# Pairing with a Strand, Leaning on a Helix: Designing a Binder for DecR

Two kinds of surface sit side by side at this site, and a binder has to satisfy both. One is a strand whose backbone can pair with a strand from a partner. The other is a helix that presents greasy, aromatic and acidic side chains close together. A side chain that suits one neighbor may suit the next one poorly.

The target is DecR, a bacterial DNA-binding transcriptional activator. The binder is a small protein of 94 residues. Everything here, structures and outcomes alike, is computed; nothing has been measured in a laboratory.

Target sequence: MLDKIDRKLLALLQQDCTLSLQALAEAVNLTTTPCWKRLKRLEDDGILIGKVALLDPEKIGLGLTAFVLIKTQHHSSEWYCRFVTVVTEMPEVLGFWRMAGEYDYLMRVQVADMKRYDEFYKRLVNSVPGLSDVTSSFAMEQIKYTTSLPIE

Starting binder sequence: GARLDVRARVRDPDGRVEVRRYEVEVDVDDSDADPAAEGRWRSRFPRRLSDGSNVVVEVSYPASLRGVSPLQSYAVAERIQDRLDAEYARRRRQ

Modelled complex:
């Protein structure tokens, strides 16, 4: 169970993961050893899963965002495992969800342009038979994107 | 050729909405056809027109037409968006 100190440490790290152990400890009124033990526990429990750099996709030439909705005729575990394996290995796919409702799956795809999307699309549909409906919706503008979870 | 269903939804700056529909033929290599494939594939392409309107062009076709691709759909959508851009620009000057 996360206590108030754990939550504050996680909130600080989500804003700036380069903060030193000493800076984190001071922010929560601990010395460095007990602060380190809390952070270690959060990592070991799988709550703090990693630290990564964030990039501006437009400045690195990856300016096209697509949301791909997929409906399938296949519901076997064998087909599901193949589909998931193929998609999770595609570096263009930044998010992949199984959906409730009219569509079965949603992907978020990031590529440079329509030519690169076309190449990705062909790899997808040729690698996974049985996709009956595929809808590609291209984003006009990214108004907000954050990885920060709303910790209270 | 393959026939693509195209639907353009235009919202002008005053919030009025107009829907336009087209059938567009494209040249594709039928060697990739899959007549057993079921369902429809769609691509939705947004654009802001010069008069400030927002358009979304949806290009759709049966899944059996595997020779049709998102890149071809994009080319079709761009031609329609260009024509709508010119048309809505003329309406605003009147």
């Amino acid at each position: 169970m996360l206590d108030k100190i754990d939550r504050k440490l996680l909130a600080l790290l989500q804003q700036d993961c380069t903060l030193s152990l000493q800076a984190l400890a001071e922010a929560v009124n601990l010395t460095t050893t007990p602060c380190w033990k809390r952070l270690k526990r959060l990592e070991d429990d799988g709550i703090l899963i990693g630290k990564v750099a964030l990039l501006d996709p437009e400045k690195i030439g990856l300016g096209l965002t697509a949301f791909v909705l997929i409906k399938t005729q296949h519901h076997s575990s064998e087909w599901y495992c193949r589909f998931v394996t193929v998609v999770t290995e595609m570096p263009e796919v930044l998010g992949f969800w199984r959906m409730a409702g009219e569509y079965d799956y949603l992907m978020r795809v990031q590529v440079a342009d329509m030519k690169r999307y076309d190449e990705f699309y062909k790899r997808l549909v040729n690698s996974v038979p049985g996709l009956s409906d595929v809808t590609s919706s291209f984003a006009m503008e990214q108004i907000k994107y954050t990885t920060s979870l709303p910790i209270e | 050729g393959a026939r693509l269903d195209v639907r353009a939804r235009v919202r002008d700056p005053d919030g009025r909405v107009e829907v336009r529909r087209y059938e567009v033929e494209v040249d594709v290599d039928d060697s990739d056809a899959d007549p057993a494939a079921e369902g429809r594939w769609r691509s939705r392409f947004p654009r802001r027109l010069s008069d400030g309107s927002n358009v979304v062009v949806e290009v759709s076709y049966p899944a059996s037409l595997r020779g049709v691709s998102p890149l071809q759909s994009y080319a079709v959508a761009e031609r329609i968006q260009d024509r709508l851009d010119a048309e809505y620009a003329r309406r605003r000057r009147q």

## The strand, the helix and the starting contacts

The binder's third strand, R40 to P46, runs along the target's strand from S132 to F138. R40, R42 and R44 form backbone hydrogen bonds there, and R42 adds a salt bridge to the target's D133. W41 lies over the target's Y121, V125, D133 and V134, while F45 and P46 cover F138 at the far end. The start of the binder's first helix, with P70, L71 and Y74, rests on the target's helix around M114, Y117, D118 and Y121.

Each variant below is compared with the reference, meaning the best design so far. At first, that is the starting design.

The first variant is F45W+L71Q. F45 sits on the strand against the target's M114 and F138. L71, on the helix, packs against M114 and D118, and its backbone hydrogen-bonds to D118. Predicted binding is far weaker, and the reference stays. The model gives no binding arrangement reliable enough to read new contacts from. Glutamine is more polar than leucine and probably a poorer partner for M114, but the share of each change is unknown.

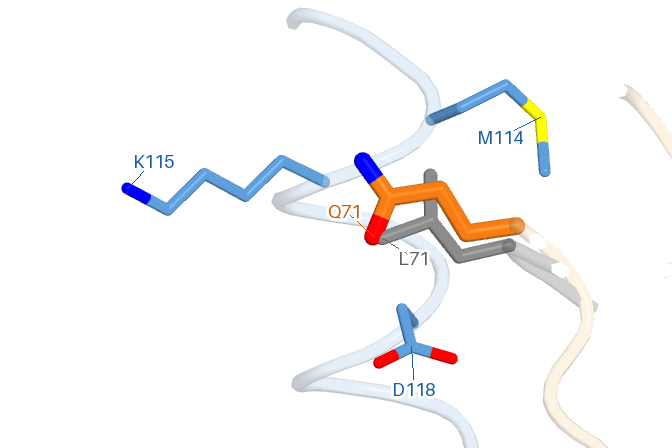
L71Q beside the target's M114, K115 and D118, with the old side chain in gray, the new one in orange and the target's residues in blue. The close-ups each come from a single predicted structure, whose polar contacts are dashed; the discussion ignores those that don't recur across predictions.

Next comes G39M+W41Y. G39 is in the loop just before the strand and makes only slight contact with the target's S132 and D133; W41 is the broad ring described above. The variant scores below the reference, which is kept. Yet Y41 still touches all four of W41's partners and gains a hydrogen bond to the backbone of L131, while M39 now rests on S132. These contacts don't explain the loss.

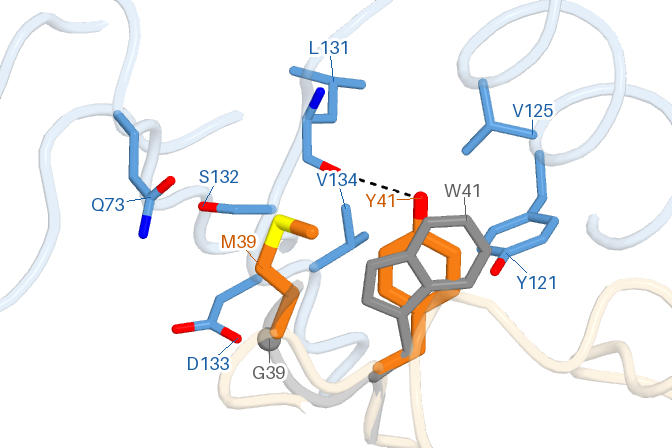
W41Y and G39M near the target's Y121, V125, S132, D133 and V134.

S43R+R44W changes two neighbors in the middle of the strand. S43 makes slight contact with the target's S136 and F138. R44 packs against T135 and S137, and its backbone pairs with S136 and F138. Computed binding goes down by a large margin, so the reference is unchanged. W44 nevertheless keeps every one of R44's contacts, and R43 adds only a light touch on Y121. Nothing in the modelled contacts accounts for so large a drop.

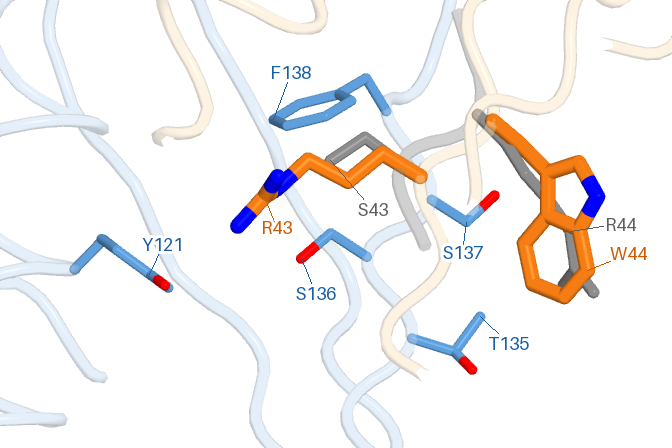
R44W and S43R facing the target's Y121, T135, S136, S137 and F138.

## The loop before the strand and the start of the helix

G39D+P70G returns to the loop and pairs it with the first residue of the helix, where P70 packs on the target's Y117 and Y121. This variant is predicted to be far worse than the reference and is not carried forward. G70 no longer covers the two tyrosines, though its backbone bonds to D118. D39 sits on S132, but R40 loses its backbone bonds to S132 and D133, and S69 loses its hydrogen bond to D118. Those losses fit the result, without showing which change matters more.

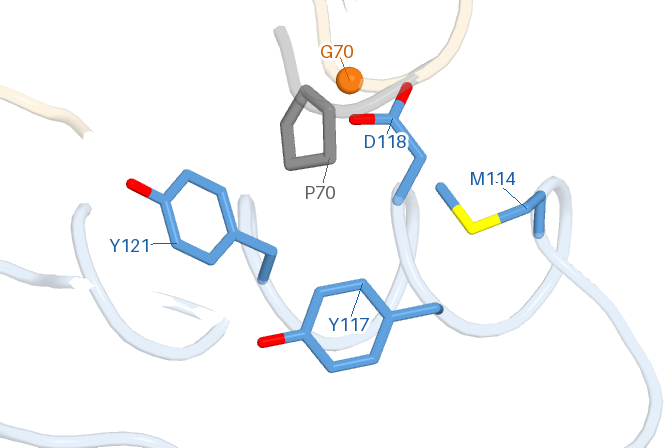
P70G beside the target's M114, Y117, D118 and Y121.

G39Y+R44D tests a large ring in the loop and an acid on the strand, where R44 contacts T135 and S137 and pairs with S136 and F138. It comes out far behind in the prediction, and the reference holds. Y39 reaches Q73 and S132. D44 hydrogen-bonds to S137 and still pairs with S136, but its pairing with F138 is gone, as are R40's backbone bonds to S132 and D133. Weaker strand pairing is a plausible reason.

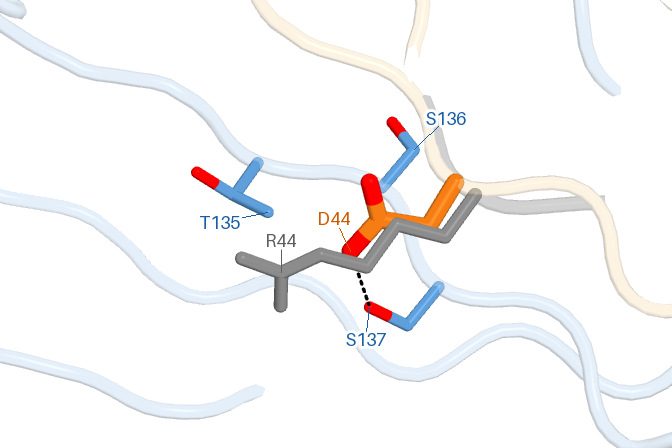
R44D against the target's T135, S136 and S137.

In R40H+S69Y, the first residue holds S132 and D133 through its backbone, and the second is a loop serine hydrogen-bonded to D118. Together the changes are predicted to be harmless: the variant is about level with the reference, which stays. H40 keeps both backbone partners and adds V134. Y69 gives up the bond to D118 and packs on Y121 and K122 instead. Since residue 40 works through its backbone, its side chain may be fairly free to vary.

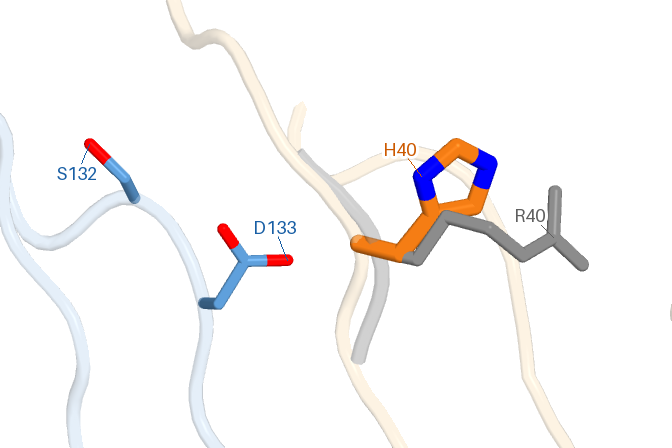
R40H next to the target's S132 and D133.

P70A+Y74K changes two helix residues, P70 on the target's tyrosines and Y74 on M114. Predicted binding is weaker, and the reference remains. A70 leaves Y117 and Y121 for D118, where its backbone also bonds, while S69 and L71 lose their own contacts with D118. K74 still lies against M114, but a charged lysine is probably a poorer match than an aromatic ring for that greasy side chain.

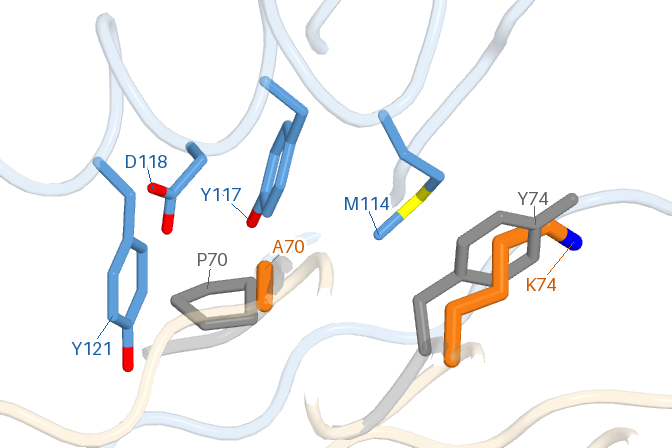
P70A and Y74K over the target's M114, Y117, D118 and Y121.

## Along the strand, from R40 to F45

R40M+R44Q removes two positive charges from residues that both pair through their backbones, R40 with S132 and R44 with S136 and F138. The prediction barely moves, and the reference is kept. M40 holds on to D133 but loses S132. Q44 keeps its pairing and swaps its packing on T135 and S137 for a hydrogen bond to S137. The surviving backbone bonds may be what preserves the score.

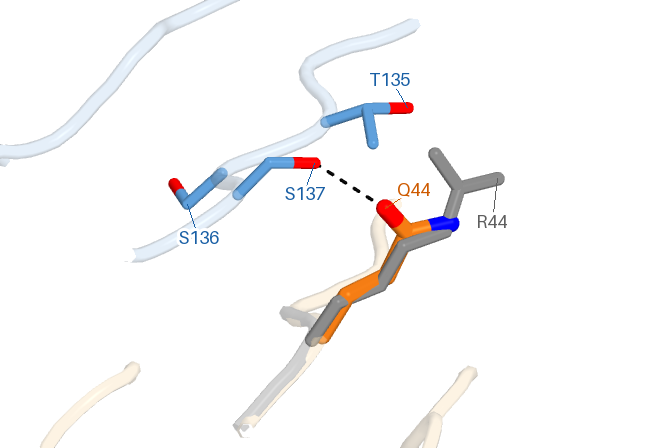
R44Q alongside the target's T135, S136 and S137.

R40N+F45H alters the same backbone-bonded R40 together with F45, the ring on M114 and F138. This variant scores below the reference and is set aside. N40 keeps only a slight touch on D133. H45 still contacts M114 and F138, W41 reaches L131, and R42 gains a hydrogen bond to Y103. Histidine is more polar than phenylalanine, which may make it a weaker partner for those two greasy residues, although the lost bonds at R40 could matter as well.

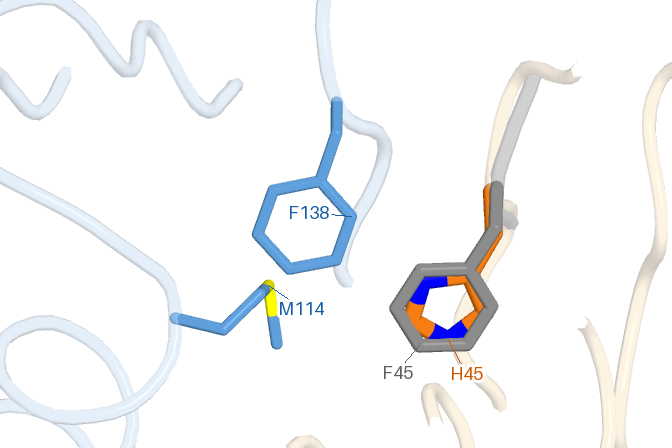
F45H between the target's M114 and F138.

E38N+R44L starts in the loop, where E38 only grazes the target's Q73 and S132, and ends at R44 with its packing and pairing. There is no real change in predicted binding, and the reference stays. L44 loses the packing on T135 and S137 but keeps the backbone pairing, while N38 remains a light contact. The salt bridge between R42 and D133 disappears from the model, at no visible cost to the prediction.

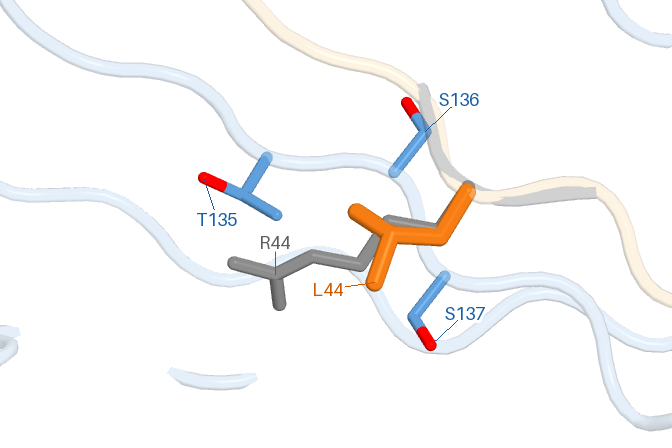
R44L by the target's T135, S136 and S137.

## The two ends of the strand and its middle

E38R+S43F joins that same loop glutamate to S43, the small serine with slight contact to S136 and F138. Computed binding goes up, and this variant becomes the new reference, carrying both changes forward. F43 packs on Y121, S136 and F138, and P70 now touches D118 too. R38 stays a light contact that extends to D133. The likely gain is an aromatic ring laid against Y121 and F138, though E38R may contribute.

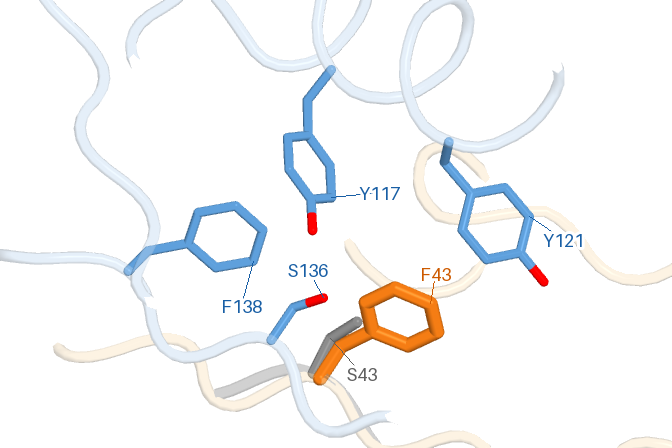
S43F among the target's Y117, Y121, S136 and F138.

R44Q+P70A combines two changes already seen apart. R44 has its usual contacts, and P70 now packs on Y117, D118 and Y121. The variant is predicted to be on a par with the new reference, which is retained. Q44 keeps all of R44's contacts and adds a hydrogen bond to S137. A70 gives up the tyrosines but packs on D118 and bonds to it through its backbone, which may compensate.

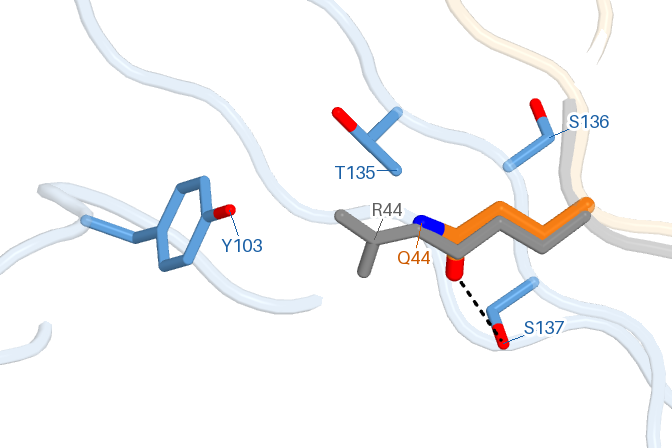
R44Q near the target's Y103, T135, S136 and S137.

R38A+P46I takes away the newly added arginine, a light contact, and changes P46, which packs on F138 and M140 at the strand's far end. The pair is predicted to be harmful, so the reference stands. A38 gains a backbone hydrogen bond to S132, but I46 touches only M140. The lost contact with F138 is a reasonable suspect, with the removal of R38 as another.

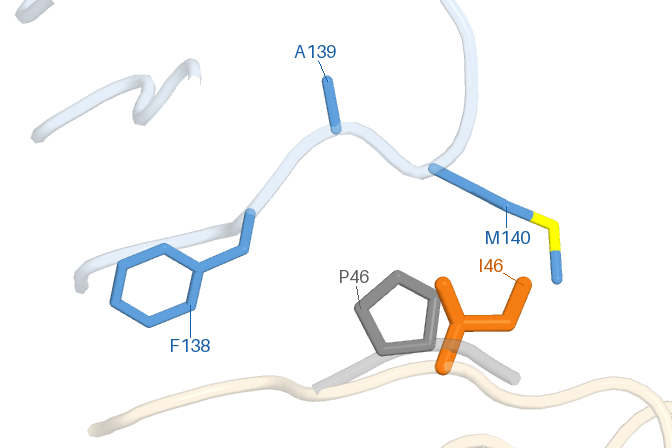
P46I beside the target's F138, A139 and M140.

## The strand's center and the helix

W41R+Y74F replaces W41, which in this reference packs on Y121, V125, L131 and V134, and trims the hydroxyl from Y74, which rests on M114. This variant comes out ahead in the prediction and becomes the reference, with both changes kept. R41 gives up most of the packing but hydrogen-bonds to Y121 and to the backbone of S132, and still lies on V134. F74 stays on M114, and L71 gains K115. The new hydrogen bonds may outweigh the lost packing, though Y74F could share the credit.

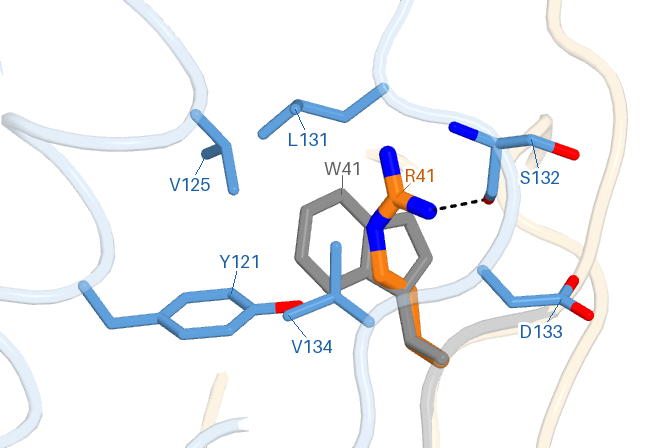
W41R with the target's Y121, V125, L131, S132, D133 and V134.

R40Q+F74W tests R40, now bonded through its backbone to D133 and V134, along with the ring on M114. The variant is predicted to do about as well as the reference, which is kept. Q40 holds both partners and adds S132, R42 gains a hydrogen bond to T135, and W74 still covers M114. A larger aromatic ring seems to be tolerated there.

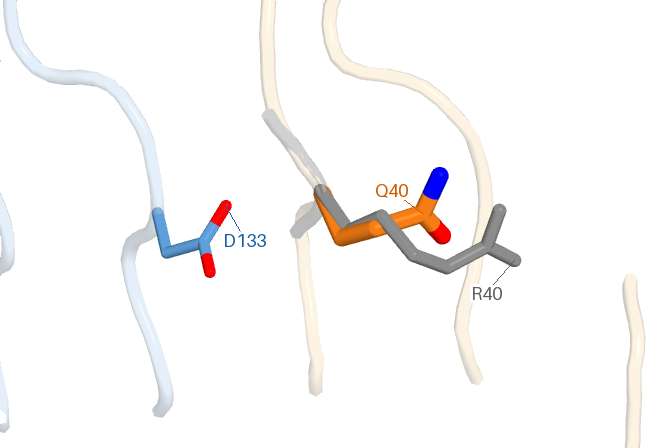
R40Q at the target's D133.

F43N+F74M removes two aromatic rings, one on Y121, S136 and F138 and the other on M114. Predicted binding is weaker, and the reference is unchanged. N43 only brushes S136 and F138 and no longer reaches Y121, while M74 keeps its contact with M114. R41 and P70 pick up tyrosine contacts and S69 bonds to D118, but P70 loses D118 and L71 loses K115. The lost ring at position 43 is the likelier cause, though M74 can't be cleared.

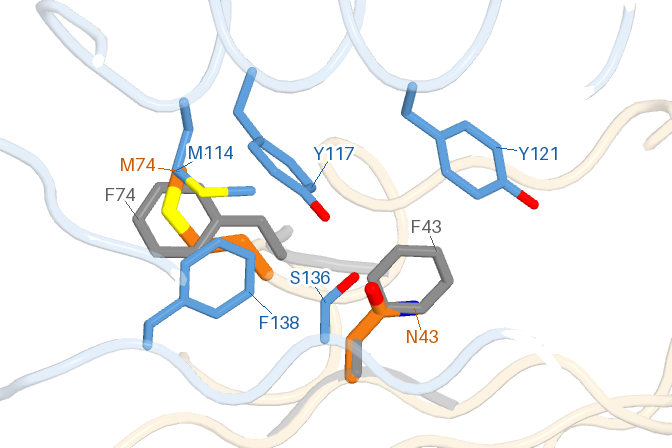
F43N and F74M near the target's M114, Y117, Y121, S136 and F138.

## The final design

The best design overall is the starting protein with E38R, W41R, S43F and Y74F. It is predicted to bind far better than the start, and its modelled interface is confident.

Final binder sequence: GARLDVRARVRDPDGRVEVRRYEVEVDVDDSDADPAARGRRRFRFPRRLSDGSNVVVEVSYPASLRGVSPLQSFAVAERIQDRLDAEYARRRRQ

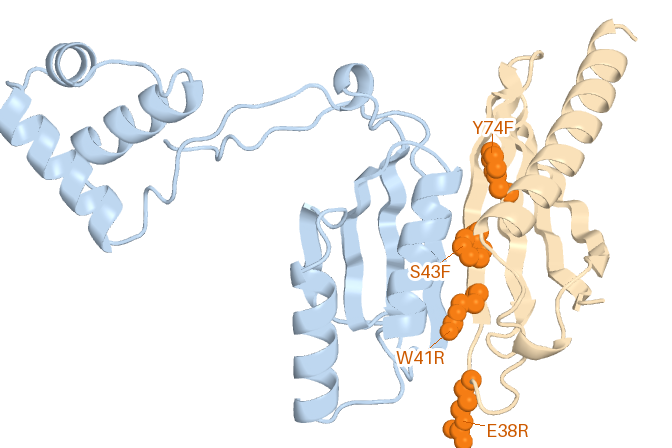
The whole final complex, with the target in pale blue, the binder in pale orange and the changed side chains as orange spheres.

## What this target wants from a binder

The predictions favor a binder strand that pairs closely with the target's S132 to F138. Residues 40, 42 and 44 carry that pairing. Their side chains are not equally informative: R42, which reaches D133, was never changed, while position 40 accepts histidine, methionine or glutamine and position 44 accepts glutamine or leucine. Aspartate and tryptophan at 44 appear only in variants that fall far behind, each with a second change, so both are best treated with caution.

Between the pairing residues, position 43 favors an aromatic ring against Y121 and F138; arginine and asparagine there come only in losing pairs. Position 41 seems to suit an arginine that can hydrogen-bond to Y121 and the backbone of S132. At the far end, phenylalanine at 45 and proline at 46 look worth keeping beside M114, F138 and M140, since every variant that changes either one loses ground.

On the helix, position 74 favors an aromatic side chain over M114, with lysine and methionine looking less suitable. L71 is best left greasy, on the evidence of one paired change. P70 tolerates alanine in one setting but not clearly in another, and glycine looks riskier. In the loop, G39 is best left alone: methionine, aspartate and tyrosine all sit in losing variants, though never by themselves. R38 arrives with a gain and leaves with a loss, but always in company, so its own value remains open.